Researcher: A cysteine flanked by charged residues marks the site on this target, a DUF4760 domain-containing protein from Acinetobacter.

The target sequence is: MASEEIIWLGVSLGTWIQSASVVVAACALFFNALQVRAVKTQNIQNEKKARQRATIDLALHERIDTKFIECRKKFAELRDQDRLTALACEKDNKLDNDAIMGFLNHYEFLACGIFEEAIDGELYKRMMKTSVIRDFDSLKPYIMEIRNQRKNQNIYCEIEKLVDQWR

The starting nanobody is: EVQLVESGGGVVQPGGSLRLSCAASGFTFEYSVMSWVRQAPGKGPEWVSRIYGRKGITYYADSVKGRFTISRDNSKNTLYLQMNSLRPEDTALYYCARWSDTKDRYESSSQGTLVTVSS

Computed backbone of the complex, before any changes:
Amino acid sequence: MASEEIIWLGVSLGTWIQSASVVVAACALFFNALQVRAVKTQNIQNEKKARQRATIDLALHERIDTKFIECRKKFAELRDQDRLTALACEKDNKLDNDAIMGFLNHYEFLACGIFEEAIDGELYKRMMKTSVIRDFDSLKPYIMEIRNQRKNQNIYCEIEKLVDQWR
Amino acid sequence: EVQLVESGGGVVQPGGSLRLSCAASGFTFEYSVMSWVRQAPGKGPEWVSRIYGRKGITYYADSVKGRFTISRDNSKNTLYLQMNSLRPEDTALYYCARWSDTKDRYESSSQGTLVTVSS
């Protein structure tokens, strides 16, 4: 008539069932935590690879894009002729100013891309640090005059921040 | 080769005037950014004034603003500094200099011209 509580090793069957249920729940939580960690690790690696690919694609674009190559050529010509800084005051020379602004816009977008982690800044820096710093240093007097004329000190400030960090 | 030759310095009384000249050669003067720099005895160089290219946009140090006028004559390849209301503290060796985009600095190849303001 009386219910018998099954006792094994001094502990009731009900206690053993509760203990087993806690262990199963703990294992399930641990396994779920491992899966969440694995997904996060994969996402971090995928983002890193995407940034590396974007950086390589940008470097390739700089070598083959005809519009950018033309802007770079005009920049080098004006620099080598010592006309680059004076160009900031030649408003009638729209063609040359547009080429220099196009070259500067490229660097500004590059700097923004690095700060927003869309571009792998360390990879690009390894390839291009010296030329980016040299190009910016040549362009800084031009930029400073444009800032003064337009009364806006934020013009091309992202490439300036990037160069300052890379020095 | 770039050459810059200053002239027009001398001794003048306080409140007097002088006009400095800088004859330039060896580069395309009308597309250049030019400056005047001075160095007083026992002191470092001090920037005085700057003029940009063909349009002649000008800038001045606060210490000379309203008294000095920078100008250029591109047909003569000559830079000028008109100095009015001269003070004893304007006593210095005055240089002209050309901005070099290639070297990222002002360059001067000149001896300068001495201005002495004394009573």

How do they meet?

Modeller: The structures and outcomes are all model predictions, so experiments might show something different. Numbering is sequential along each chain, without an antibody scheme. Binder Y52 and I57 rest against that cysteine, C89, while binder R98, W99, D101 and T102 gather around the target's stretch from R79 to T85.

Researcher: Does the binder substitution Y31H improve binding over the start?

Modeller: Yes, predicted binding improves greatly, and this becomes the working design. Tyrosine only leans on target R83. Histidine keeps that contact and hydrogen bonds to target R83 and E90, so the smaller polar ring seems better suited to these charged neighbours.

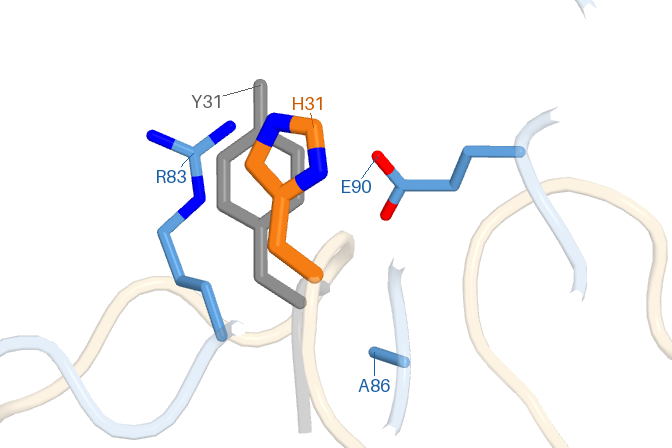
Y31H beside target R83, A86 and E90, with the old side chain gray, the new one orange and target residues blue. Dashes in these pictures mark polar contacts in a single prediction; the discussion ignores those that don't recur across predictions.

Researcher: What affinity change is expected for T102S?

Modeller: A predicted increase, so S102 stays. Both residues hydrogen bond to target D82, but the link to target R79's backbone passes from threonine's side chain to serine's backbone. Binder H31 loses its bond to target R83. Shedding a methyl group may let the loop settle more comfortably.

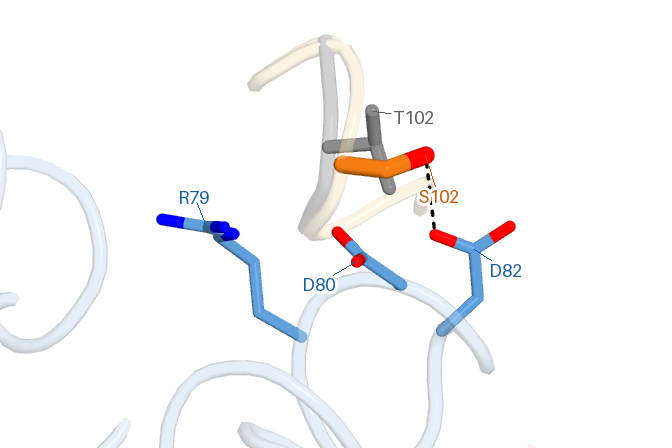
T102S beside target R79, D80 and D82.

Researcher: Rate K55V: helps, hurts, or neutral?

Modeller: Neutral in the predictions, so the working design keeps K55. Lysine and valine both only graze target C89, leaving the interface much the same.

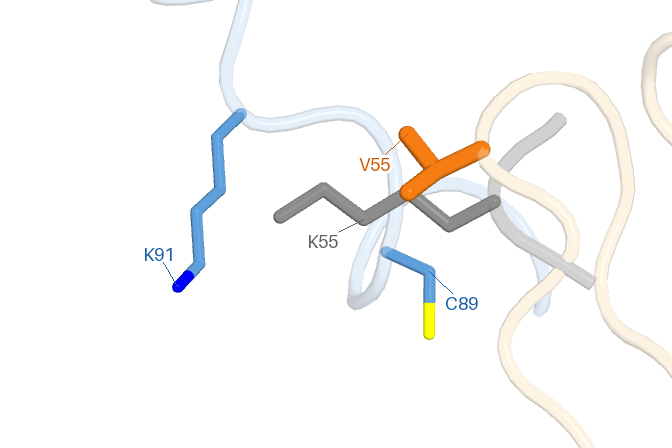
K55V with target C89 and K91.

Researcher: If V33N were made, would binding suffer?

Modeller: Yes, predicted binding would suffer badly, so V33 stays. Valine nestles against target T85 and A86, whereas the variant cannot be placed reliably. A polar amide probably suits their methyl groups poorly.

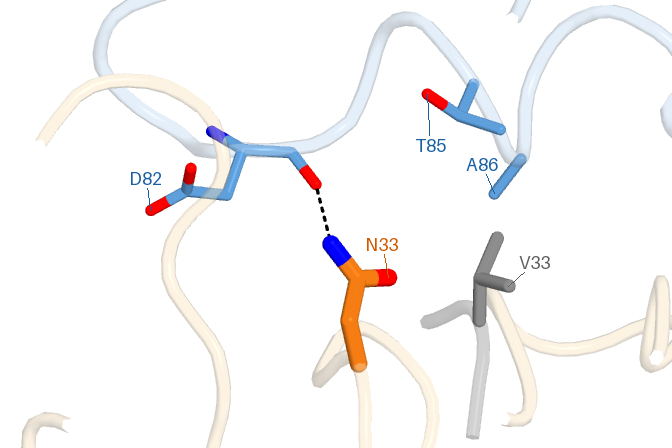
V33N near target D82, T85 and A86.

Researcher: How does binding shift, if at all, with S32G/D101E?

Modeller: It is predicted to shift sharply downward, and neither is kept. Binder S32 only brushes target A86, but binder D101 hydrogen bonds to the backbone of target R83, L84 and T85, and to T85's side chain. The variant has no dependable placement. Glutamate may be too long for that network, though this step cannot separate its effect from glycine's.

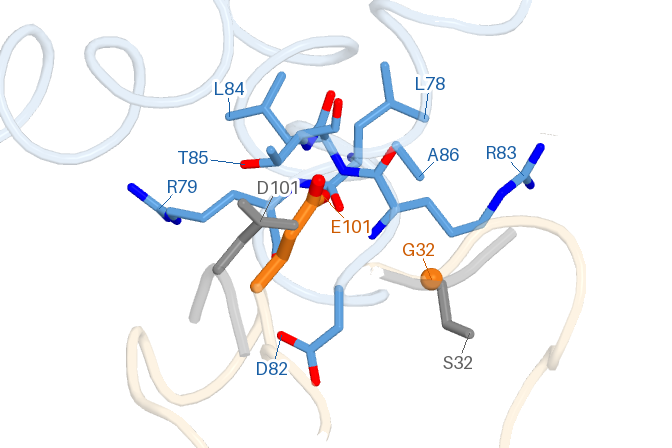
S32G/D101E laid onto the earlier design's pose, with target R79 and D82 through A86.

Researcher: Does R54E/I57E improve on the working design?

Modeller: No, predicted binding declines, and the pair is dropped. Binder R54 forms salt bridges with target E90 and D92, while E54 finds no lasting contact. Position 57 touches target C89 either way. Adding two negative charges near an acidic surface may be the cost.

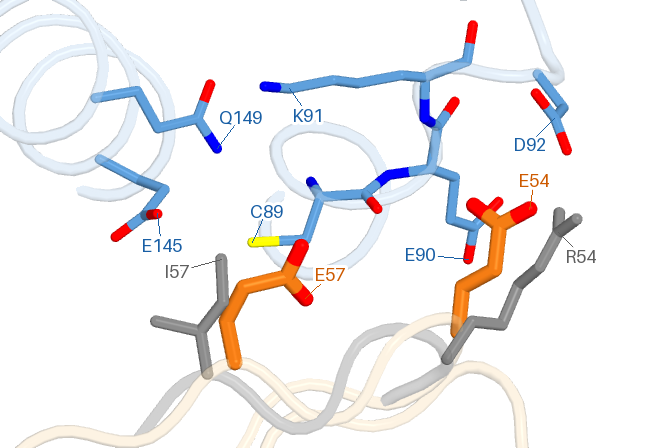
R54E/I57E near target C89, E90, D92 and E145.

Researcher: What is the expected affinity change for R54K/D101I?

Modeller: A large predicted decrease, so neither carries forward. No trustworthy bound arrangement emerges. Lysine retains the positive charge facing target E90 and D92, while isoleucine cannot make aspartate's side-chain hydrogen bonds. That makes D101I the likelier cause, although it is not isolated here.

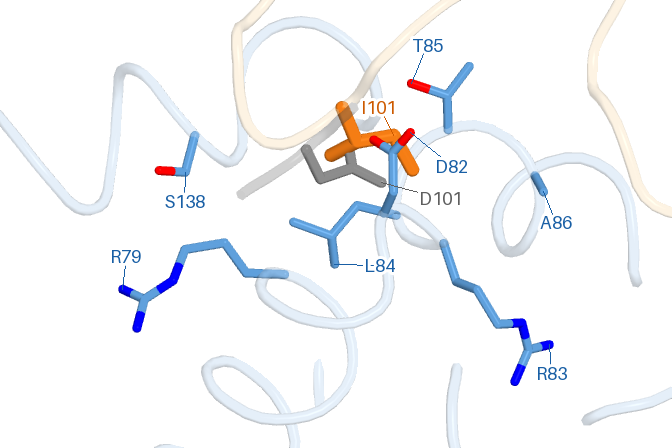
D101I with target R79, D82 through A86, and S138.

Researcher: Does S32V help, hurt, or make no difference?

Modeller: It is predicted to hurt, so S32 remains. Serine skims target A86, and valine skims target D82. These faint contacts do not explain the decline.

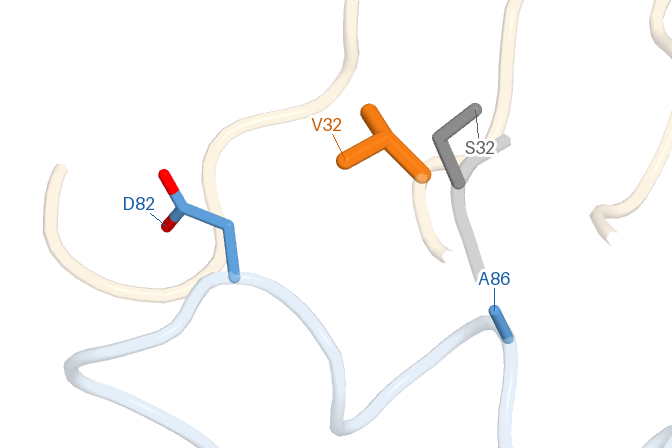
S32V beside target D82 and A86.

Researcher: Would binding suffer with R54L?

Modeller: No, it is expected to hold steady, and the working design keeps R54. Leucine still lies against target E90 but gives up the salt bridges to E90 and D92, suggesting that they add little net benefit.

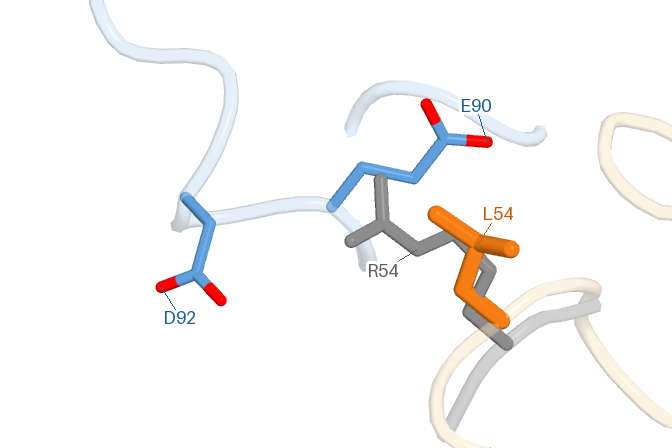
R54L beside target E90 and D92.

Researcher: Does binding shift with R54Y/S100H?

Modeller: It shifts far downward in the predictions, so both are set aside. Binder Y54 trades the salt bridges for packing against target E90 and D92 and a hydrogen bond to D92. Binder H100 keeps serine's hydrogen bond to target D82 and also presses against it, while binder R98 loses its packing there. Crowding around D82 is plausible, but either substitution could contribute.

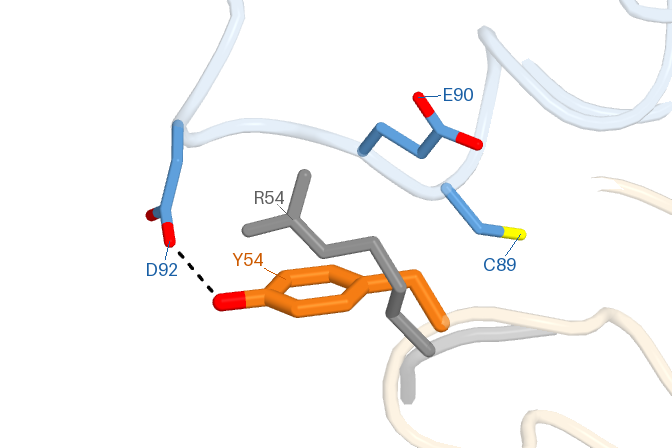
R54Y with target C89, E90 and D92.

Researcher: Compared with the working design, does K55S/D104L bind better?

Modeller: Yes, predicted binding improves, and both carry forward. Binder K55 and D104 hardly reach the target. Now S55 sits against target C89, and L104 against target D137 and S138. Closer packing probably explains the gain, though neither substitution can be credited alone.

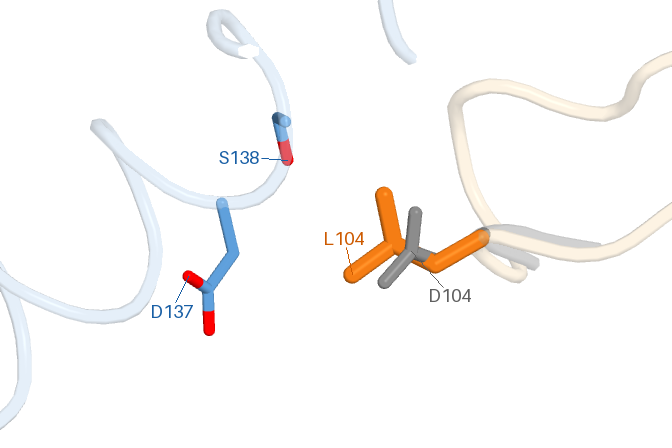
D104L beside target D137 and S138.

Researcher: What change in affinity is expected from S32W/S55W?

Modeller: A steep predicted decrease, so both serines stay. Binder W32 gains packing against target D82, and W55 covers target C89 and E90, hydrogen bonding to C89's backbone. However, binder H31 loses its bond to E90, and binder R98 loses its packing and salt bridge with D82. The bulky rings appear to gain contacts by displacing existing ones.

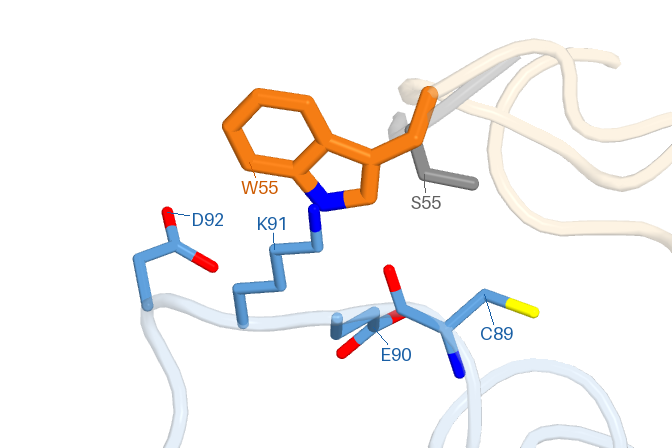
S55W with target C89, E90, K91 and D92.

Researcher: Is Y52D helpful, harmful, or neutral?

Modeller: Very harmful to predicted binding, so Y52 stays. Tyrosine spans target T85, A86, C89 and E145 and hydrogen bonds to E145. The variant's placement is uncertain, but aspartate presumably loses that broad coverage and may repel E145.

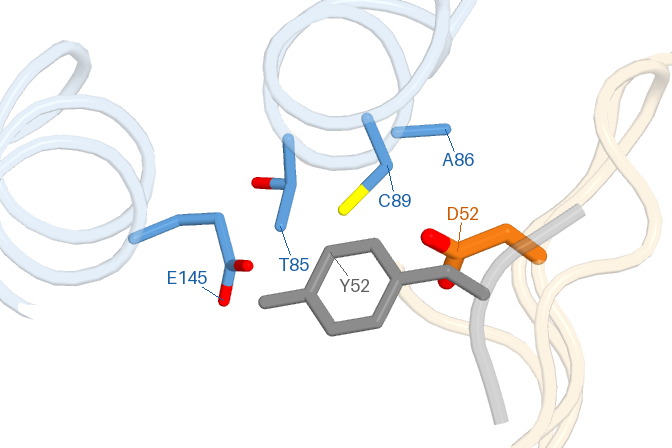
Y52D among target T85, A86, C89 and E145.

Researcher: If D101L were made, would binding suffer?

Modeller: Yes, modelled binding would suffer severely, with no reliable fit, so D101 is retained. Leucine has roughly aspartate's shape but cannot accept hydrogen bonds from the backbone of target R83 to T85. Those bonds seem to outweigh the aspartate's closeness to the like charge of target D82.

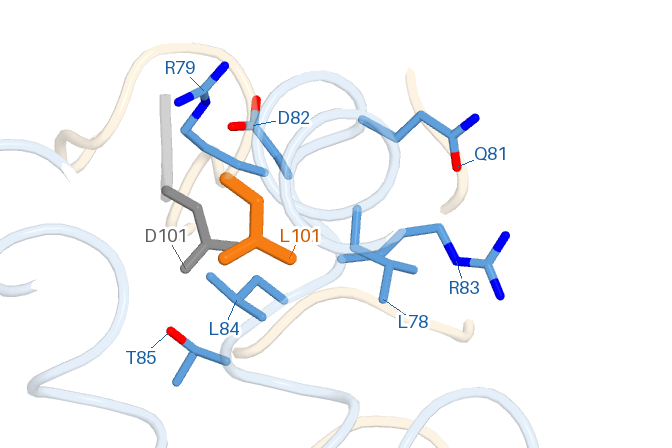
D101L laid onto the earlier design's pose, with target R79 and D82 through T85.

Researcher: Which way, if any, does S100Y/D101Y shift binding?

Modeller: Far downward, by prediction, and neither is adopted. The variant finds no convincing position on the target. It replaces both the serine bonded to target D82 and the aspartate bonded to the adjoining target backbone. Two large rings probably cannot reproduce that compact polar arrangement.

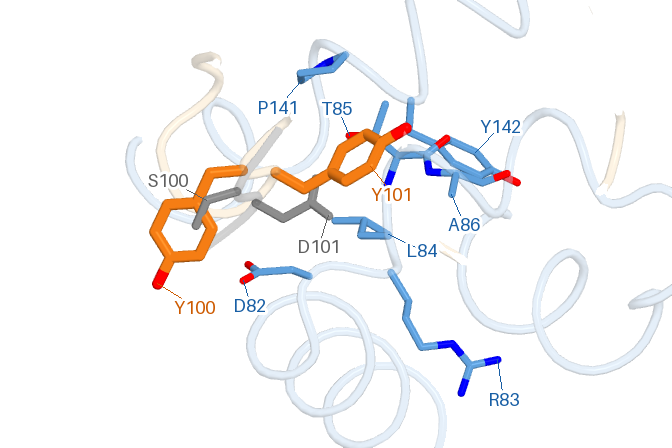
S100Y/D101Y laid onto the earlier design's pose, with target D82 through A86, P141 and Y142.

Researcher: Which design ranks highest overall?

Modeller: The one carrying Y31H/K55S/T102S/D104L. Its predicted binding is far better than the start's, and its interface is modelled with confidence.

Its sequence is: EVQLVESGGGVVQPGGSLRLSCAASGFTFEHSVMSWVRQAPGKGPEWVSRIYGRSGITYYADSVKGRFTISRDNSKNTLYLQMNSLRPEDTALYYCARWSDSKLRYESSSQGTLVTVSS

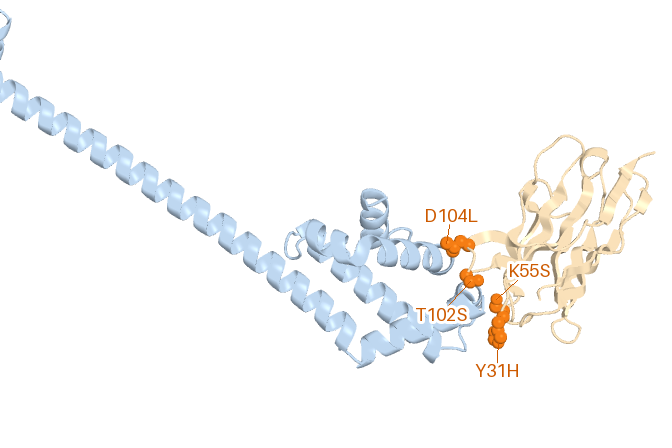
The final complex, with the target pale blue, the binder pale orange and side chains that differ from the start as orange spheres.

Researcher: What does this target want from a binder?

Modeller: The predictions favor a compact polar network beside a packed patch. Binder D101 holds the target backbone from R83 to T85, while binder R98 and the small serines at 100 and 102 engage target D82. Hydrophobic V33 and aromatic Y52 on the binder cover target T85 and A86, with Y52 reaching C89 and E145. Binder Y59 and W99 also make contacts, but no step varies them.

Around that core, the predictions favor histidine at binder position 31, bonded to target E90, and serine at 55 together with leucine at 104. Position 54 accepts arginine or leucine. They disfavor replacing binder D101, putting short polar side chains at 33 or 52, enlarging 32, and combinations that crowd target D82 or bring more negative charge toward the acidic surface around target C89.